The target is the GIY-YIG domain-containing protein from Desulfovibrionaceae.

Target sequence: MSITIAGYPAEGPYTSTDDLEDRSGVYTILTRKDATEKWTVLDVGESKGLKSRVETHDRAGCWSRHSRGILGCAPHYTPNKQQAGRKEIEQAIRAKYNPACGER

Starting nanobody: QVQLQESGGGLVQSGGSLRLSCAASRNGSRPLVVGWYRQAPGNQRELVASILSSGSTDYVDSVKGRFTISRDIAENTVYLQMNSLNPEDTAVYYCKGLFLDGGLLVVYWGKGTQVTVSS

Here is the predicted structure of the unmutated complex.
Amino acid sequence: MSITIAGYPAEGPYTSTDDLEDRSGVYTILTRKDATEKWTVLDVGESKGLKSRVETHDRAGCWSRHSRGILGCAPHYTPNKQQAGRKEIEQAIRAKYNPACGER
Amino acid sequence: QVQLQESGGGLVQSGGSLRLSCAASRNGSRPLVVGWYRQAPGNQRELVASILSSGSTDYVDSVKGRFTISRDIAENTVYLQMNSLNPEDTAVYYCKGLFLDGGLLVVYWGKGTQVTVSS
């Protein structure tokens, strides 16, 4: 399954981290009440090891606090980008959605 | 499935102490964060304190210095030590956690425990 987040193609959103690959990318954390509701962007970040980052994330408290019931993760993998390139994508997503978790 | 069970609530006089416990009922689930929330009548639930899997803690300003969150990893239990209680702390206290449960990112709530602080 694929979606578009701020013009970037992403997979999911996945509700299981077993569906994530531990690759370089930008991850978007999303929430919704149930399968009939549209997803709301809650957080965005970047990592060279995306799955590991999501599974040990220091903002999990914020995700828990703002969850509407279901949490999901939409990865945009970036096999040829360094951190600066990933941060550029992260900031574009953050600027578009102004998510409740993390700083601008 | 994880069930969170709170205990330790009750009636206490102003200035007193209580210790709340939140036990997770299912072995094998891994918490990312567990926290305590409270809801006074007519108010929304508010975060009181939380503890990350790393051990890092966070507190709302109104309880800093009076409340301490801690955990026993072996017993899969999170505690809230509440000292110097005042009537404004009266609320139903809820345990809430975000877990990896078979890889799923799942939020679980406890059923709540009443804390009443008399003046």

None of these binders was made or tested in the laboratory; the structures and the effects on binding alike are computed predictions.

## Isoleucine in place of Val107

The first design put isoleucine in place of Val107, in the binder's CDR3, and predicted affinity rose against the incumbent, here the starting nanobody. (Residues are numbered sequentially along each chain.) Val107 had only light contact with the target's Ser64, Ser67 and Leu71, and Ile107 kept the same light contacts. The contact pattern therefore does not explain the gain; a slightly larger greasy side chain may simply have filled this edge a little better. Isoleucine was carried forward.

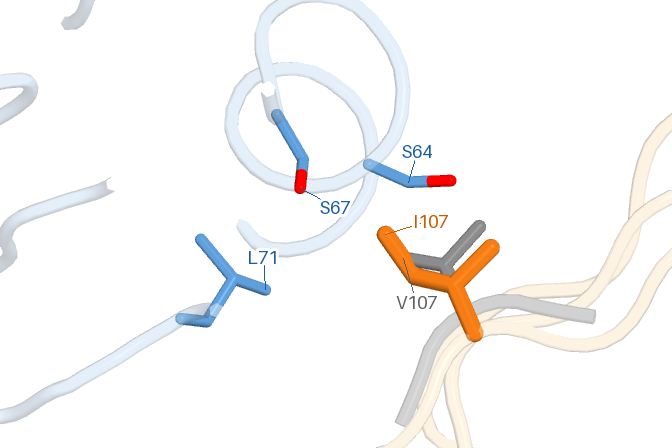
Close-up of isoleucine in place of Val107, with the old side chain in gray, the new one in orange and the target's Ser64, Ser67 and Leu71 in blue. Dashes in these pictures mark polar contacts in a single prediction; the text goes by what most predictions agree on, which may be fewer bonds.

## Arginine in place of Leu32

Next came arginine in place of Leu32, in CDR1, and predicted affinity fell sharply. In the incumbent, Leu32 rested against the target's Ala60, one small nonpolar side chain meeting another. The model could not place the arginine variant reliably, so its new contacts are unknown. A likely reason for the loss is that a long, charged side chain is a poor substitute for a greasy one beside alanine. The incumbent stayed as it was.

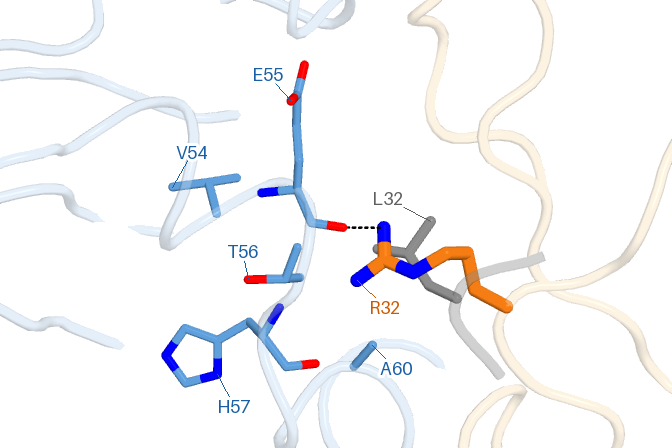
Close-up of arginine in place of Leu32, with the target's Val54, Glu55, Thr56, His57 and Ala60.

## Threonine in place of Gly102

This design set threonine in place of Gly102, in CDR3, and was predicted to bind about as well as the incumbent. Gly102 had only grazed the target's Asp18; Thr102 grazed Ser16 as well as Asp18. The added side chain found no substantial partner, which probably explains why so little changed. The replacement was not kept, and glycine remained.

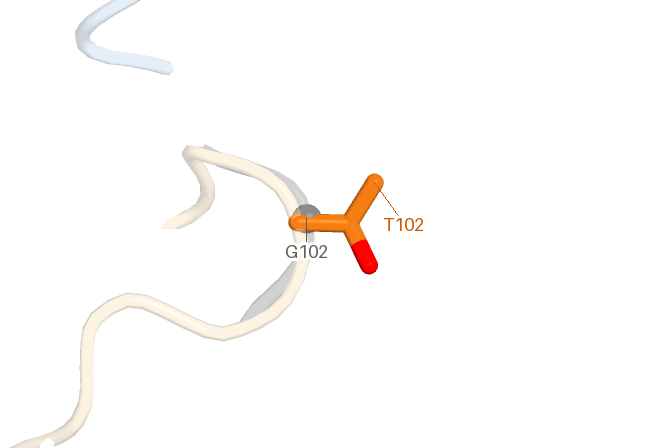
Close-up of threonine in place of Gly102, where no target residue is close enough to be drawn.

## Threonine in place of Leu52, with tyrosine in place of Leu105

Two replacements were made together: threonine in place of Leu52, in CDR2, and tyrosine in place of Leu105, in CDR3. The pair was expected to reduce affinity greatly. Before the change, Leu52 lay against the target's Asp58, while Leu105 covered Thr17 and shared a backbone-to-backbone hydrogen bond with Thr15. No dependable placement emerged for the double variant, so the fate of those contacts is uncertain. Threonine is smaller and more polar than leucine and tyrosine is bulkier, and either change could have done the damage; this design cannot separate them. Both leucines stayed.

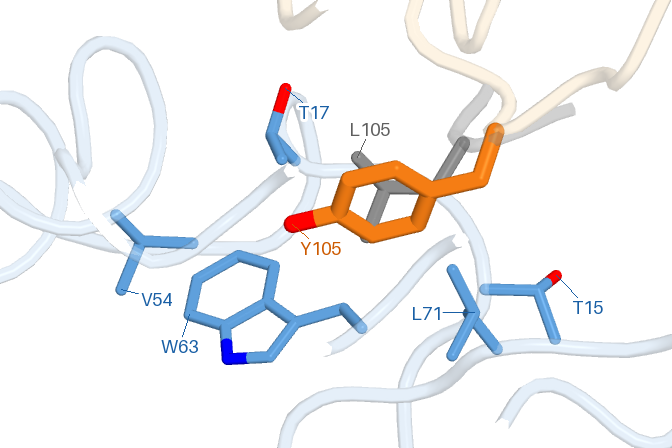
Close-up of tyrosine in place of Leu105, with the target's Thr15, Thr17, Val54, Trp63 and Leu71.

## Histidine in place of Leu32, with glycine in place of Leu98

Here histidine took the place of Leu32 in CDR1 and glycine the place of Leu98 in CDR3. Predicted affinity was far lower. Leu32 had been in contact with the target's Ala60, and Leu98 with Trp63 and Leu71. The variant's pose was too uncertain to read new contacts from. Glycine has no side chain with which to cover Trp63 and Leu71, a plausible source of the loss, but the histidine may have contributed too. The incumbent was again retained.

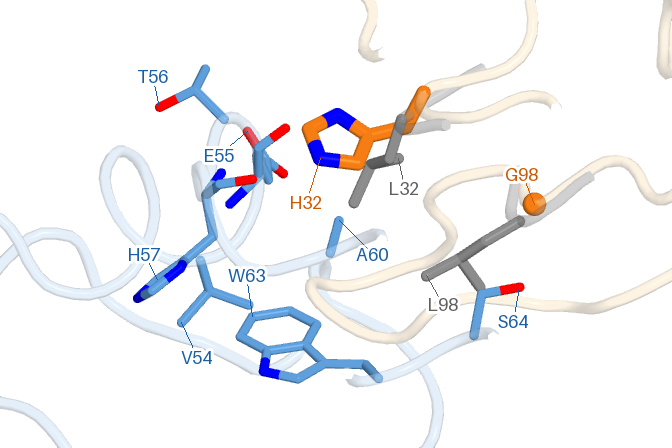
Close-up of glycine in place of Leu98 and histidine in place of Leu32, laid onto the earlier design's pose, with the target's Val54, Glu55, Thr56, His57, Ala60, Trp63 and Ser64.

## Isoleucine in place of Leu98

With isoleucine in place of Leu98, the predicted effect was negative, though not drastic. The new side chain still covered the target's Trp63 and Leu71 and also reached Ser64. Elsewhere, the binder's Ile107 moved against Gly69, while its Arg30 lost a side-chain hydrogen bond to the backbone of Glu55. Leucine and isoleucine are equally greasy and equal in size, so the difference probably lies in shape: isoleucine branches closer to the backbone. Leu98 was kept.

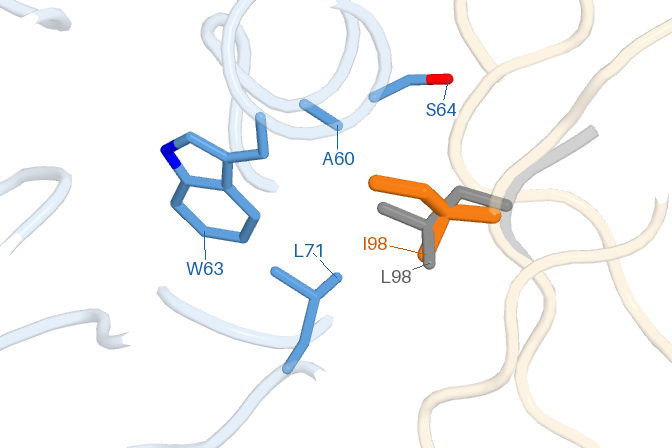
Close-up of isoleucine in place of Leu98, with the target's Ala60, Trp63, Ser64 and Leu71.

## Histidine in place of Leu52

Histidine in place of Leu52, in CDR2, was predicted to lower affinity. Yet it appeared to gain something: His52 still lay against the target's Asp58, and its side chain added a hydrogen bond to the backbone of His57. One more hydrogen bond does not guarantee a higher predicted affinity. Perhaps the polar ring paid more to leave water than the new bond returned, though the contacts alone cannot show this. The incumbent kept Leu52.

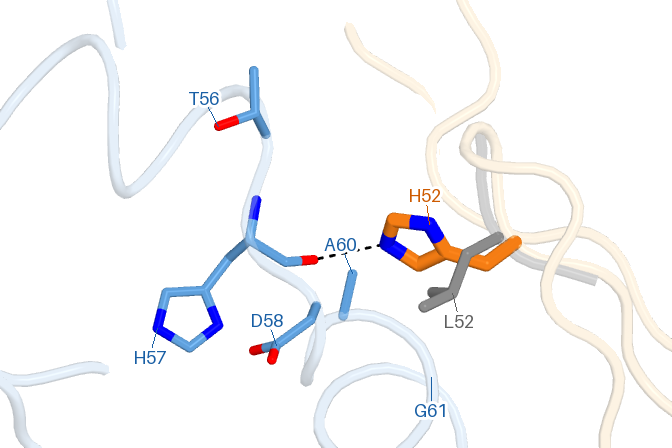
Close-up of histidine in place of Leu52, with the target's Thr56, His57, Asp58, Ala60 and Gly61.

## Serine in place of Gly102, with glutamine in place of Leu104

This design combined serine in place of Gly102 with glutamine in place of Leu104, both in CDR3. Predicted affinity rose strongly. Ser102 merely grazed the target's Asp18, as glycine had. Leu104 had rested against Ser16; Gln104 kept that contact and added a hydrogen bond to Thr15. A polar side chain suits these two hydroxyl-bearing residues, so glutamine may account for much of the gain, but the replacements were not tested separately. Both were carried forward into the new incumbent.

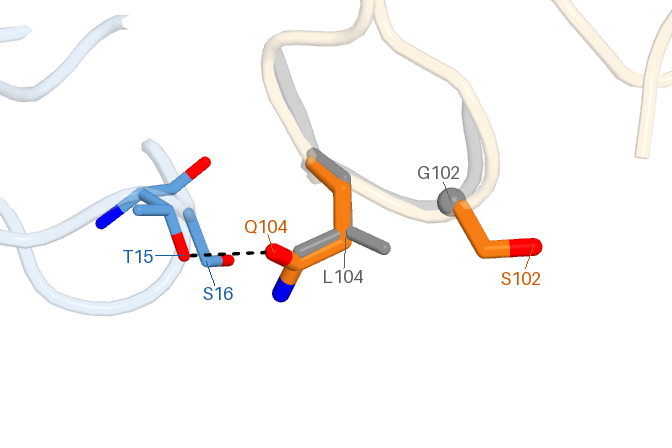
Close-up of glutamine in place of Leu104 and serine in place of Gly102, with the target's Thr15 and Ser16.

## Valine in place of Leu52 and of Leu98

Valine was placed at two positions at once, in place of Leu52 in CDR2 and in place of Leu98 in CDR3. The double replacement was expected to reduce affinity severely. Leu52 had lain against the target's Asp58, and Leu98 against Trp63 and Leu71; the variant's own arrangement could not be modelled with confidence. Valine is greasy but shorter than leucine, so lost reach is a reasonable explanation, with the blame undivided between the two sites. Neither valine was kept.

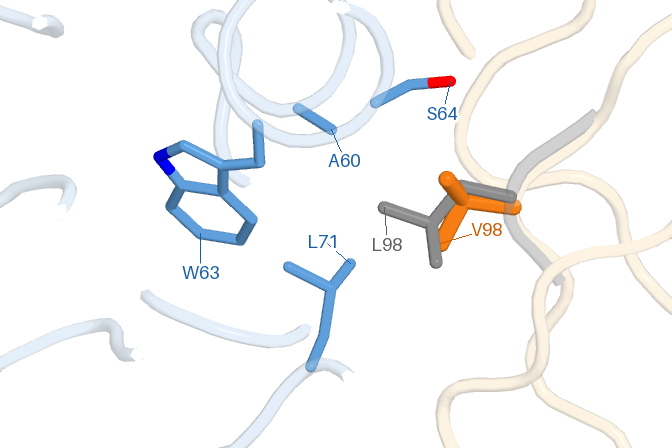
Close-up of valine in place of Leu98, with the target's Ala60, Trp63, Ser64 and Leu71.

## Tyrosine in place of Ile107

Tyrosine in place of Ile107, the CDR3 residue introduced in the first design, brought a large fall in predicted affinity. Ile107 made only light contact with the target's Ser64, Ser67 and Leu71. Where the tyrosine would sit remained unclear. Its ring is much bulkier than isoleucine's side chain, and a site that accepted one extra carbon may not have had room for it. The incumbent retained Ile107.

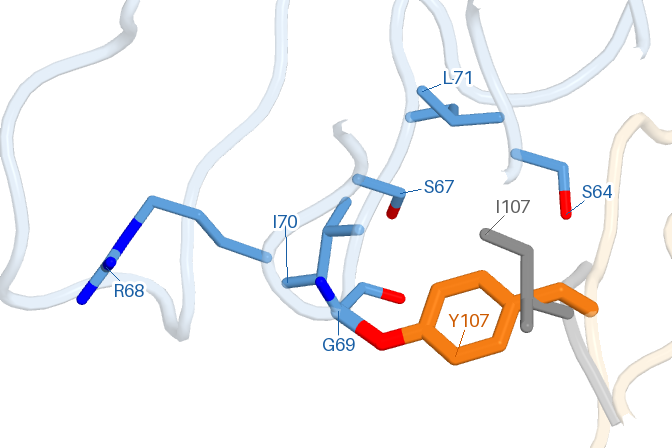
Close-up of tyrosine in place of Ile107, with the target's Ser64, Ser67, Arg68, Gly69, Ile70 and Leu71.

## Alanine in place of Val106

Alanine in place of Val106, in CDR3, was predicted to enhance affinity. Neither the old side chain nor the new one made any lasting contact with the target, so the interface offers no direct explanation. An indirect effect through the loop is possible, since alanine is smaller than valine, but nothing in the contacts confirms it. Ala106 joined the incumbent.

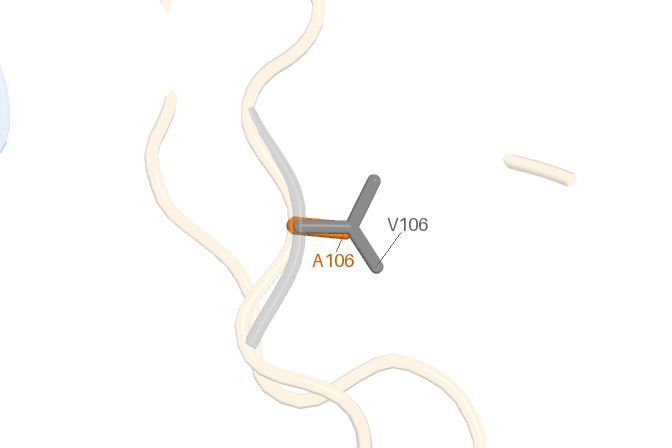
Close-up of alanine in place of Val106, where no target residue is close enough to be drawn.

## Aspartate in place of Gln104

When aspartate stood in place of Gln104, predicted affinity was lower. Gln104 had hydrogen-bonded to the target's Thr15 and rested against Ser16. Asp104 only skimmed both residues, and the hydrogen bond was gone. Aspartate is shorter than glutamine and negatively charged, so it probably reached less well. Being polar was not enough here. Gln104 stayed in the incumbent.

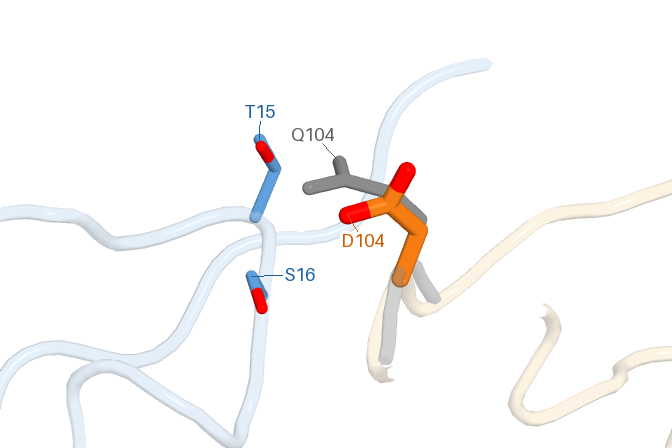
Close-up of aspartate in place of Gln104, with the target's Thr15 and Ser16.

## Glutamine in place of Leu98

Glutamine in place of Leu98 had a strongly negative predicted effect. Leu98 covered the target's Trp63 and Leu71, a largely greasy patch, and the replacement could not be positioned with any certainty. Glutamine is about as long as leucine but polar, so the likely cost was burying a polar group where few partners could satisfy it. The incumbent kept its leucine.

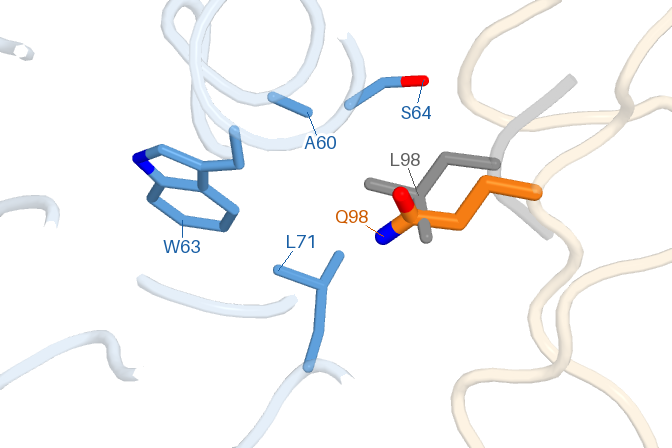
Close-up of glutamine in place of Leu98, with the target's Ala60, Trp63, Ser64 and Leu71.

## Arginine in place of Ser102

Arginine in place of Ser102 left predicted affinity essentially where it was. Like serine, it did no more than graze the target's Asp18. Opposite charges might have been expected to attract, but no firm contact formed, which fits the flat result. Ser102 was retained.

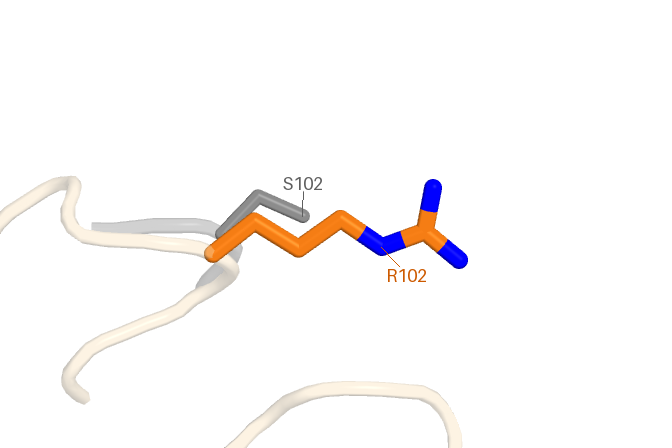
Close-up of arginine in place of Ser102, where no target residue is close enough to be drawn.

## Tyrosine in place of Asp58, with serine in place of Leu105

In this design, tyrosine replaced the binder's own Asp58, in CDR2, and serine replaced Leu105, in CDR3. Predicted affinity dropped steeply. The binder's Asp58 had touched the target's Arg65 only lightly. Leu105 had covered Thr17 and Leu71 while its backbone bonded to that of Thr15. The variant's placement was unreliable. Serine is too small and polar to replace leucine's greasy cover, a likely contributor, though the tyrosine cannot be cleared. The incumbent was unchanged.

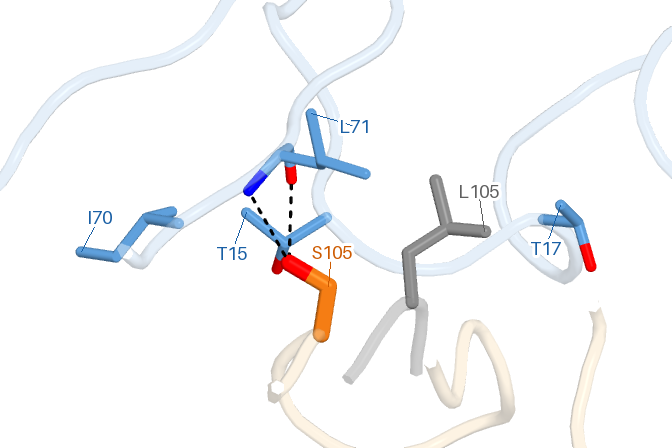
Close-up of serine in place of Leu105, with the target's Thr15, Thr17, Ile70 and Leu71.

## Phenylalanine in place of Leu52

Phenylalanine in place of Leu52 was expected to reduce affinity by a wide margin, even though contacts increased. Phe52 lay against the target's Asp58 and also Gly61, and the binder's Leu98 gained contact with Ala60. These contacts do not account for the loss. The bulk of the aromatic ring may have strained the fit, but that is only an inference. Leu52 remained.

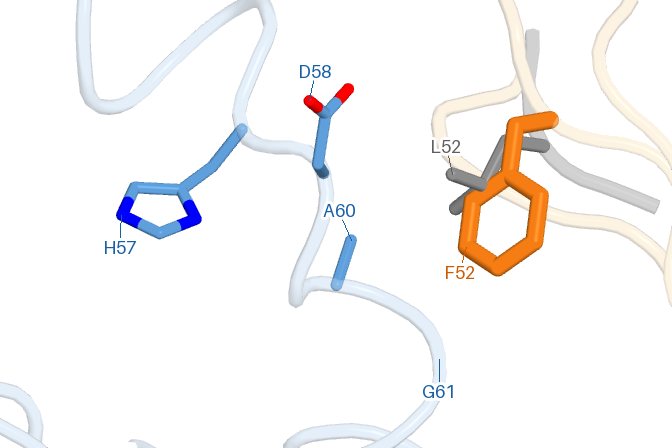
Close-up of phenylalanine in place of Leu52, with the target's His57, Asp58, Ala60 and Gly61.

## Alanine in place of Leu98

Alanine in place of Leu98 made predicted affinity much lower. Leu98 had covered the target's Trp63 and Leu71, and no trustworthy pose was found for the variant. Alanine is nonpolar but small, so it probably left much of that patch uncovered. The incumbent kept Leu98.

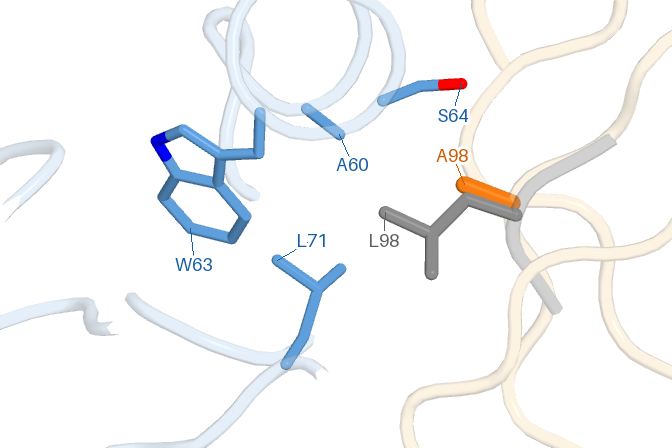
Close-up of alanine in place of Leu98, with the target's Ala60, Trp63, Ser64 and Leu71.

## The final design

The best design overall was the incumbent carrying Ser102, Gln104, Ala106 and Ile107, with predicted affinity far above that of the starting nanobody.

Final nanobody: QVQLQESGGGLVQSGGSLRLSCAASRNGSRPLVVGWYRQAPGNQRELVASILSSGSTDYVDSVKGRFTISRDIAENTVYLQMNSLNPEDTAVYYCKGLFLDSGQLAIYWGKGTQVTVSS

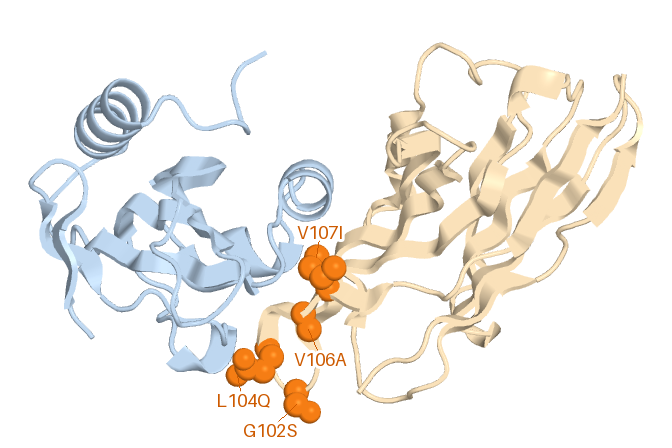
The whole final complex, with the target in pale blue, the binder in pale orange and the side chains that differ from the start as orange spheres.

## What this target wants from a binder

The predictions favored leucine at position 98, against the target's Trp63 and Leu71. Isoleucine was worse there, and alanine and glutamine far worse; glycine and valine also lost ground, but in company with other replacements. Greasiness, size and shape all seemed to matter.

Leucine was also favored at 52, beside the target's Asp58: histidine and phenylalanine both lost ground despite added contacts. At 32, near the target's Ala60 and Glu55, a greasy side chain looked safer than arginine. Leu105, over Thr17 and Leu71, looked worth keeping, though both of its replacements were tested only in pairs.

Position 104 favored an uncharged polar side chain able to reach Thr15 and Ser16. Glutamine arrived together with Ser102, so its own share is unproven, but aspartate in its place was worse. Position 107 favored isoleucine over valine and did not favor bulky tyrosine. Alanine at 106 was predicted to help for reasons the contacts do not show, while threonine or arginine at 102 changed little.

Other contacts were never tested by replacement: Lys96 to the backbone of Ser64, Leu100 against Thr17 and Glu55, and the backbone bonds of Gly103 to Ser16 and Thr17. Keeping them is prudent rather than proven. The predictions advise against trading the central leucines for polar, charged or undersized side chains, and against counting contacts as if each one guaranteed a gain in predicted affinity.